# An antibody against a DUF2283 protein, side chain by side chain

A lysine in one of the target's loops met both chains of the starting antibody, touching heavy-chain rings and forming a salt bridge with a light-chain glutamate. Beside it lay strands rich in acidic residues and tyrosines. The target was a DUF2283 domain-containing protein from a Dehalococcoidia bacterium, and the binder was an antibody Fv. All structures and outcomes here were computed, and none was measured.

Target sequence: MKLEYDRKADAIYIYLSDAPYSYGRDLDKERRIDYAEDDTPIGVELLCVSEGLITDGLPNRAEIEQALSDRGIKIFA

Starting Fv: VH: EVQLQQSGGELAKPGASVKMSCKSSGYEYRSWHAHWAKQAAGAGLEWIGYIVYHKGKMAYNAAFKGKATLAADKSSSTAYMAAAALTSEDSAVYYCARQHLLRLEYWGQGTTLTVSS VL: DVLMTQAPLTLPVSLGDQASISCRSSQALLDEDGNEMLEWYLQKPGQSPALLIYKASNRDSGVPDRFSGSGSGTDFTLKISRVEAEDLGVYYCFQSYDVPETFGGGTKLEIK

Folding the sequences together gives this model.
């Protein structure tokens, strides 16, 4: 699972698929899911990473949580 | 596709101020930084600073502190740079660029500022 | 401030030649995630800069594979295996490791 962490912006992008971008949907002000035309999730944008992340409602949640945990990134219970 | 459209060229008198804009379309939530650079005629690129859209955090090149002021409006996907107390040495092309995941992947067309002598 | 020194300042070539451009930083550019915070940009005549290489060696999408970046620490190189007419312009290295972020002085690739 490819993950880009921009520490200057305190933001993470997680790549789920190589399919072309079609639209995004905000779960809230800090969390966005990007989709392909066929509604396949292709990426996840997470903001304010240093404050701790909420993974509720994310696609591939368990895999994302493992990738975040492997990098020592705080996740709220 | 992300596209950056900068505001039109400016002609200003010494001592005046100008405000430039850089509007983006496309993946706005993926472009977390707006960067600005100056290129005087026949010269190289000089980094001015950046602003982080979702936090308002800014960083400036010390050479431009007090000269340039950065701002951003996430809802309109627009970054701004204001320059004050203009002199002929401020005449240049000013580029905006948006950072996409640790690189300046998207650049505007440039705004030419001419400060009369 | 991180000083970025490019060489040569002007690089005359014939089409089809290999070209090599050097960039040297005054300090290491490796961040805590193992990224070399070094990028290469091409500014073609009359155009805005365009990204070629990021993290020292990764080509941006759509950049031909005749462009390659290498190096680490303070010494970085951009190579063009076979120069084409569309490759002419000014090449800049750029460090995004430390504030102020800084460009090299540029290398003009031109026809002999």
């Amino acid at each position: 699972m490819k993950l880009e962490y921009d520490r200057k912006a305190d933001a993470i992008y997680i790549y789920l698929s190589d399919a072309p971008y079609s639209y995004g949907r905000d779960l809230d002000k800090e969390r966005r899911i990007d989709y392909a035309e066929d509604d396949t999730p292709i990426g996840v944008e997470l903001l304010c990473v240093s404050e701790g992340l909420i993974t509720d409602g994310l696609p591939n949640r368990a895999e994302i949580e493992q990738a975040l945990s492997d990098r020592g990134i705080k996740i709220f219970a | 596709e992300v596209q950056l459209q900068q505001s039109g060229g400016e002609l200003a008198k010494p001592g005046a101020s100008v405000k430039m804009s850089c509007k983006s379309s496309g993946y706005e939530y993926r472009s977390w930084h707006a960067h600005w650079a100056k290129q005087a005629a026949g010269a190289g690129l000089e980094w001015i600073g950046y602003i982080v859209y979702h936090k308002g955090k800014m960083a400036y090149n010390a050479a431009f502190k007090g000269k340039a002021t950065l701002a951003a409006d996430k809802s309109s996907s627009t970054a701004y740079m204001a320059a004050a107390a203009l002199t002929s040495e401020d005449s240049a092309v000013y580029y905006c660029a948006r950072q996409h995941l640790l690189r300046l992947e998207y650049w505007g067309q440039g705004t030419t500022l001419t400060v009369s002598s | 401030d991180v000083l970025m020194t490019q060489a040569p300042l002007t690089l005359p070539v014939s089409l089809g030649d290999q070209a090599s451009i050097s960039c040297r930083s005054s300090q290491a550019l490796l961040d805590e995630d193992g990224n070399e915070m070094l990028e290469w940009y091409l500014q073609k005549p009359g155009q805005s800069p365009a990204l070629l290489i990021y993290k020292a060696s990764n080509r941006d999408s759509g950049v031909p594979d005749r462009f390659s970046g290498s190096g680490s620490g303070t010494d970085f190189t951009l190579k063009i295996s076979r120069v084409e007419a569309e490759d002419l312009g000014v090449y800049y290295c750029f460090q995004s490791y430390d504030v102020p972020e800084t460009f090299g002085g540029g290398t003009k690739l031109e026809i002999k």

Numbering runs sequentially along each chain. Antibody residues are marked heavy or light, and unmarked residues belong to the target. Each mutant was compared with the parent sequence, the best design up to that point.

## The loop from R7 to D10 and its surroundings

The first mutant combined heavy R30K/K55R with light D33G. Heavy R30 had rested against Y13, while heavy K55 and light D33 had formed salt bridges with D10 and R7. Swapped into the parent sequence, these mutations severely impaired predicted binding. The complex could not be modelled reliably. Glycine removed a charge facing R7, a plausible cost, but no mutation was isolated.

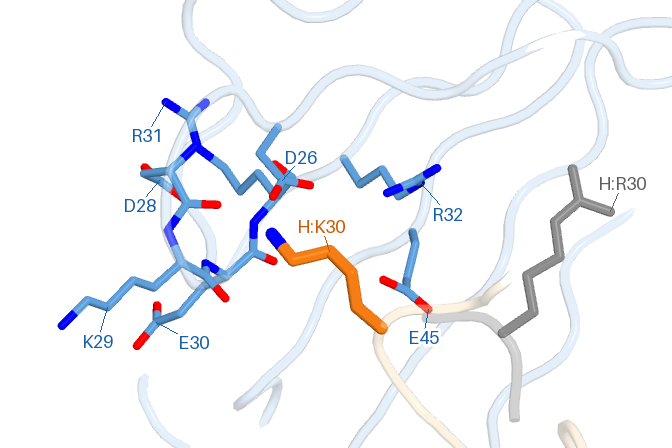
Heavy R30K, laid onto the parent's pose near target D26, K29 and E45, with the old side chain gray, the new one orange and target residues blue. Here and below, any dashes link polar atoms that lie close in one sampled model; the text counts only contacts that most of the models share.

Next came heavy Y50K/V52T with light E32Y. Heavy Y50 had touched K8, heavy V52 had touched A9, and light E32 had paired with R7. Introducing them brought a steep decline in predicted binding, and the placement became uncertain. A new lysine beside K8 may have been repelled.

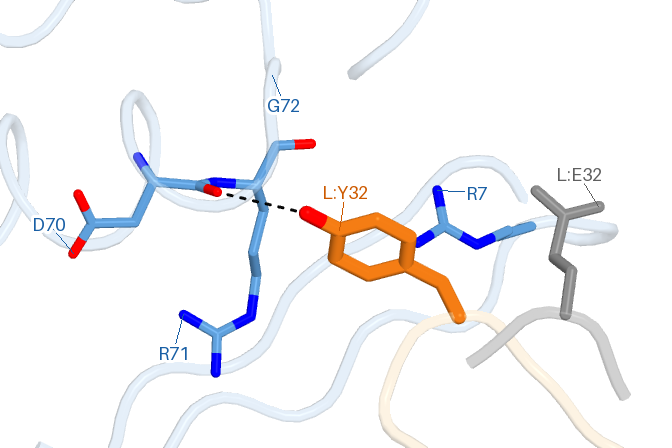
Light E32Y with target R7, D70 and R71.

Heavy R30K was then made alone, replacing the arginine against Y13. As far as predicted binding went, it was neutral and was not kept. The lysine formed a salt bridge with D26 and hydrogen bonds to the D28 and K29 backbone, while heavy H33 lost contact with A9. This pointed to heavy K55R or light D33G, alone or in combination, as a source of the first mutant's decline.

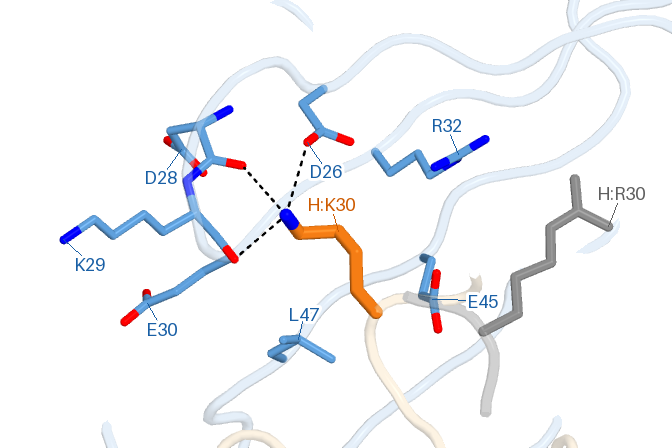
Heavy R30K near target D26, D28 and K29, with the old binder laid onto the new pose.

Heavy Y27D/V52E/K57L altered residues that had touched Y21, touched A9 and grazed K8, respectively. For this mutant, predicted binding strength shrank. No dependable pose emerged, although adding carboxylates near an already acidic surface was a possible cause.

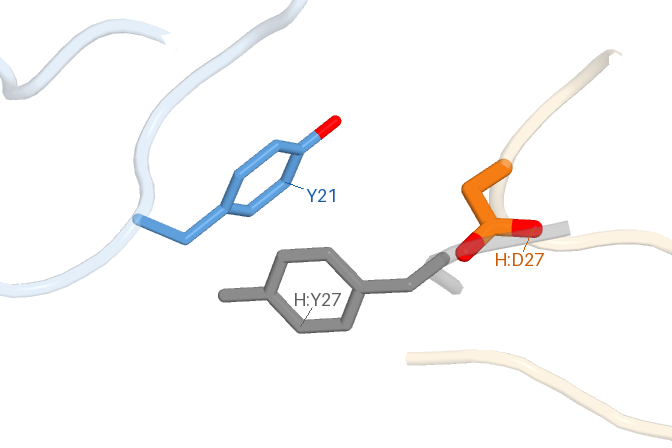
Heavy Y27D with target Y21.

## The heavy loops over Y13, E45 and L47

In heavy Y29H/H54F/H100W, heavy Y29 had only brushed E45, and heavy H100 had lacked a steady partner. Heavy H54 had touched L47 and hydrogen-bonded to the A9 backbone. Together the mutations greatly boosted predicted binding, and this mutant became the parent sequence.

Heavy H29 hydrogen-bonded to D34, heavy F54 lay against L47 and C48, and heavy W100 covered Y13 while hydrogen-bonding to E45. Heavy S31 also gained a backbone hydrogen bond to E45, though heavy Q99 lost its bond to D6. Burying nonpolar surface while supplying donors to acids probably helped, but the credit belonged to the whole set.

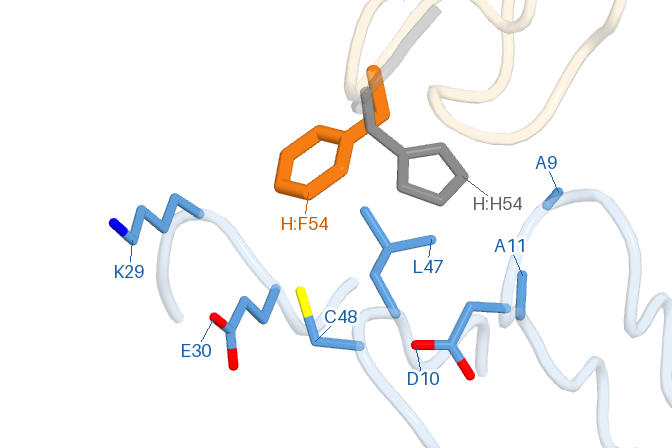
Heavy H54F with target A9, L47 and C48.

Heavy S31N/F54L/L101H followed. Heavy S31 had hydrogen-bonded to E45, heavy F54 had covered L47 and C48, and heavy L101 had touched E4 and Y13. The result was a sharp decline in predicted binding, so the parent stayed. With no trustworthy pose, disturbed hydrogen bonding and poorer nonpolar contact were only guesses.

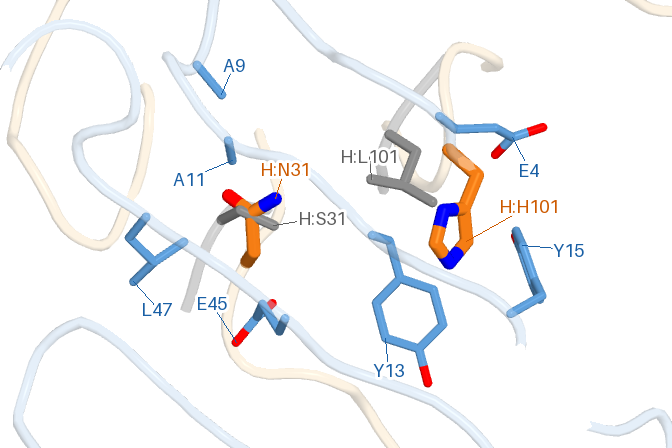
Heavy S31N and L101H with target E4, Y13 and E45.

In heavy H33Y/K55Y/L102H, heavy H33 had bonded to D6 and touched K8, heavy K55 had by now paired with E51, and heavy L102 had rested on D6. For predicted binding the combination was beneficial, and it became the parent sequence.

Heavy Y33 kept the D6 hydrogen bond and reached A9, and heavy H102 stayed against D6. Heavy Y55 lay along A9, D10 and C48, hydrogen-bonding to their backbone. Tyrosine's pairing of ring and hydroxyl seemed to suit these surfaces, although heavy W100 lost its bond to E45 and heavy F54 its contact with C48.

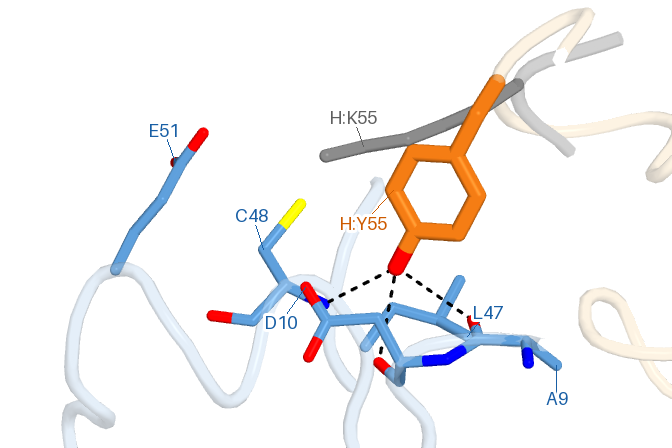
Heavy K55Y with target A9, D10, C48 and E51.

Heavy H29R/R30K/W100F came next. Heavy H29 had bonded to D34, heavy R30 now paired with D26, and heavy W100 had covered Y13. Predicted binding strength persisted, and the parent was retained. Heavy R29 formed a salt bridge with D34, heavy K30 kept the one with D26, and heavy F100 still met Y13. Each replacement apparently filled much the same role.

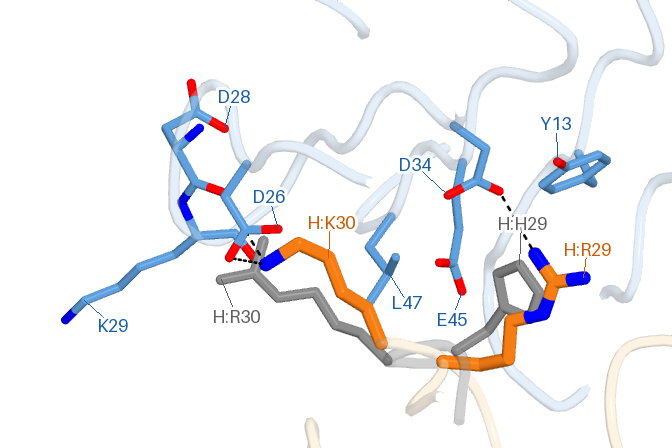
Heavy R30K and H29R with target D26, K29 and D34.

Heavy S31L replaced the serine that had bonded to E45 through both hydroxyl and backbone. Swapped into the parent sequence, it impaired predicted binding. The leucine found no steady partner, and neighbouring heavy H29 and R30 lost contacts with E45 and with D28 and K29, respectively. Since this mutation came alone, it suggested that a small hydroxyl side chain helped seat the loop.

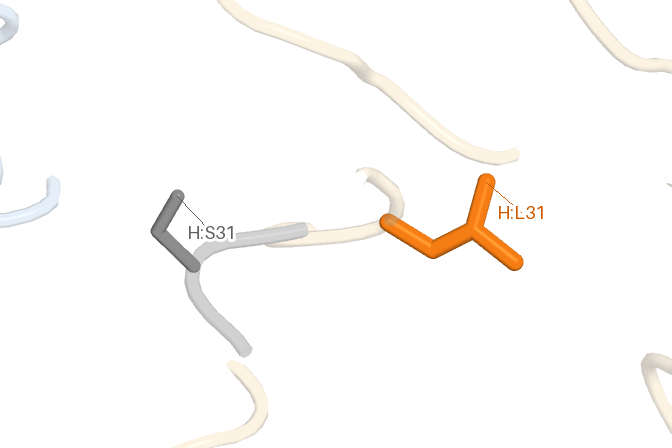
Heavy S31L, with the old binder laid onto the new pose and no target residue close enough to draw.

Heavy Y55L/L101F was paired with light S96T. Heavy Y55 had bonded to the A9, D10 and C48 backbone, heavy L101 had touched E4 and Y13, and light S96 had grazed K8. Introducing them gave no real shift in predicted binding, and they were not kept. Heavy L55 touched only A9, but heavy F101 extended to D6, A11 and I12, and light T96 made a backbone hydrogen bond to K8. Gains may have offset losses.

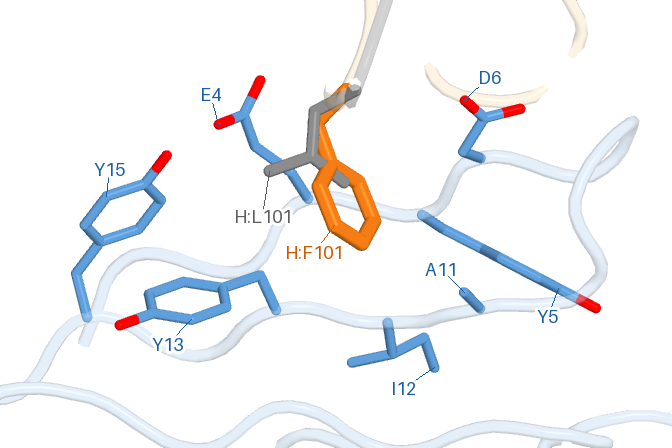
Heavy L101F with target E4, D6, A11, I12 and Y13.

Heavy F54L/Y55F/L101I changed the ring against K29 and L47, the backbone-bonding tyrosine, and the leucine against E4 and Y13. For predicted binding, this was strongly detrimental. Heavy L54 scarcely reached its partners and heavy F55 made no hydrogen bonds, while heavy I101 kept the leucine's contacts. Heavy R30 also came close to the like-charged R32. Both mutants containing heavy F54L had fared badly, which suggested a need for the ring without proving it.

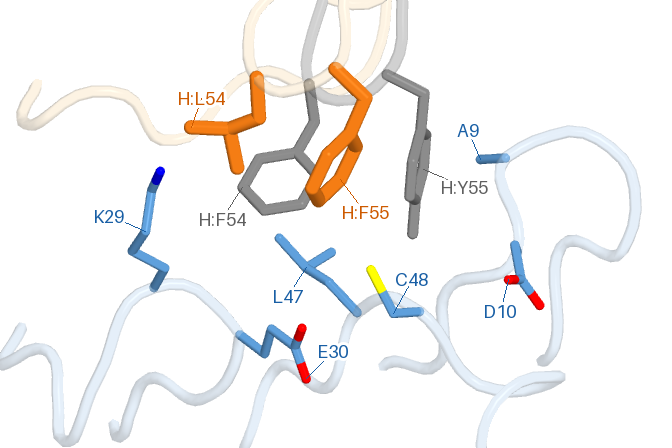
Heavy Y55F and F54L with target A9, D10, K29, L47 and C48.

In heavy Y27D/S31F/R103S, heavy Y27 had touched Y21 and bonded to R32 and D34. Heavy S31 had held E45, and heavy R103 had paired with E4 and bonded to Y15. Predicted binding strength shrank sharply. Heavy D27 only skimmed Y21, heavy S103 had no steady contact, and heavy F31 touched A11, E45 and L47 without hydrogen bonding. Nonpolar contact probably could not repay so many lost polar interactions.

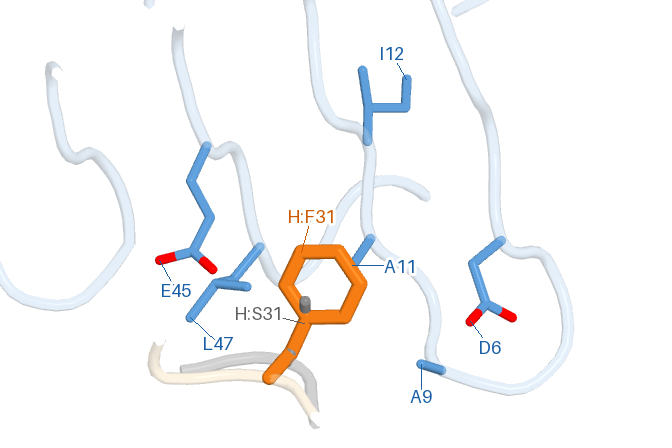
Heavy S31F with target A11, E45 and L47.

## Charged side chains around the site

Light E32A removed a salt bridge with R7. Swapped into the parent sequence, it did not appreciably alter predicted binding and was not kept. The alanine made no steady contact, so the bridge seemed dispensable, perhaps because light D33 could also pair with R7.

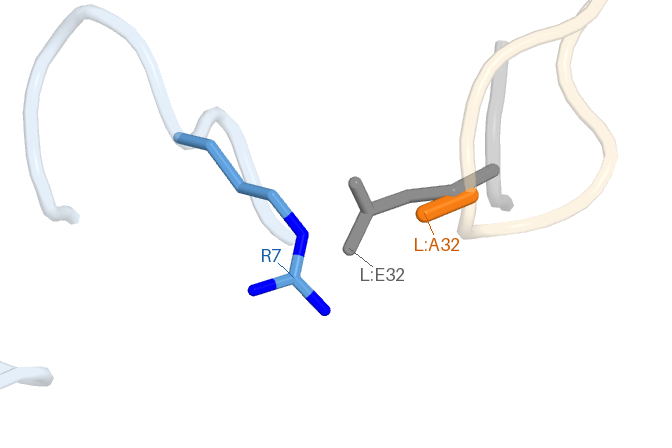
Light E32A with target R7.

Heavy R30K was made alone in the current parent, whose arginine had paired with D26, touched L47 and bonded to the D28 and K29 backbone. Introducing it brought an improvement in predicted binding, and the mutant became the parent sequence.

The lysine kept the D26 bridge, lost the D28 bond and touched R32. Heavy S31 reached L47, and heavy W100 regained its hydrogen bond to E45. The slimmer side chain may have let its neighbours settle. That would fit the earlier neutral mutants containing heavy R30K, both of which lacked this tryptophan.

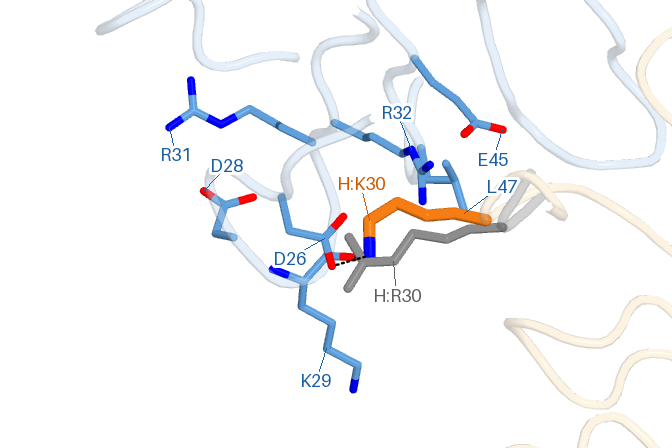
Heavy R30K with target D26, K29, R32, E45 and L47.

Light E36Q neutralized a residue with no steady target contact. As far as predicted binding went, it was neutral, and the parent stayed. The glutamine also made no lasting contact, which probably explained the indifference.

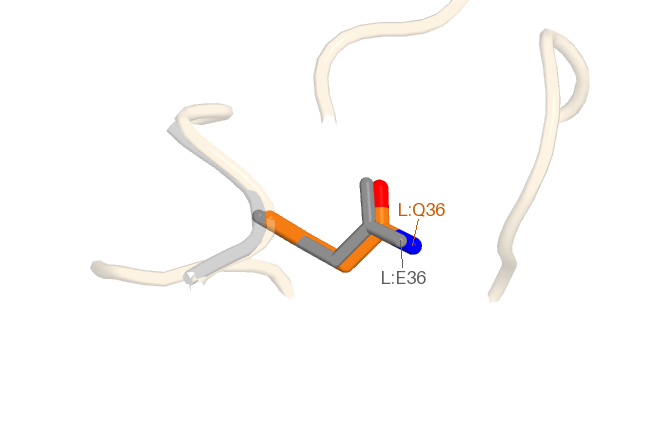
Light E36Q, with no target residue close enough to draw.

## The whole interface

The best design carried heavy Y29H/R30K/H33Y/H54F/K55Y/H100W/L102H and the original light chain. It had a confidently modelled interface and was predicted to bind far better than the start.

Final Fv: VH: EVQLQQSGGELAKPGASVKMSCKSSGYEHKSWYAHWAKQAAGAGLEWIGYIVYFYGKMAYNAAFKGKATLAADKSSSTAYMAAAALTSEDSAVYYCARQWLHRLEYWGQGTTLTVSS VL: DVLMTQAPLTLPVSLGDQASISCRSSQALLDEDGNEMLEWYLQKPGQSPALLIYKASNRDSGVPDRFSGSGSGTDFTLKISRVEAEDLGVYYCFQSYDVPETFGGGTKLEIK

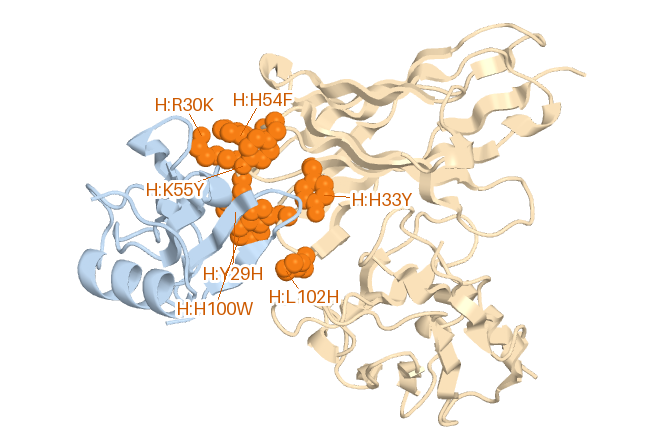
The final complex, with the target pale blue, the binder pale orange and side chains that differ from the start as orange spheres.

The predictions favored a small hydroxyl at heavy S31 facing E45 and a positive side chain at heavy position 30 facing D26, with lysine preferred in the final setting. These had the support of single mutations. Combined mutations favored aromatic rings at heavy F54 over L47 and heavy W100 over Y13, along with hydrogen-bonding tyrosines at heavy Y33 by D6 and heavy Y55 by the A9, D10 and C48 backbone.

The favored design also kept nonpolar contact at heavy Y27, Y50, V52 and L101, positive charge toward E4 at heavy R103 and light K55, and acids toward R7 and K8 at light D33 and E101. Light E32 and E36 tolerated the changes made singly. The predictions argued against bulk at heavy position 31 and, less firmly, against losing the ring at heavy 54, placing acids at heavy 27 or 52, or setting a lysine beside K8.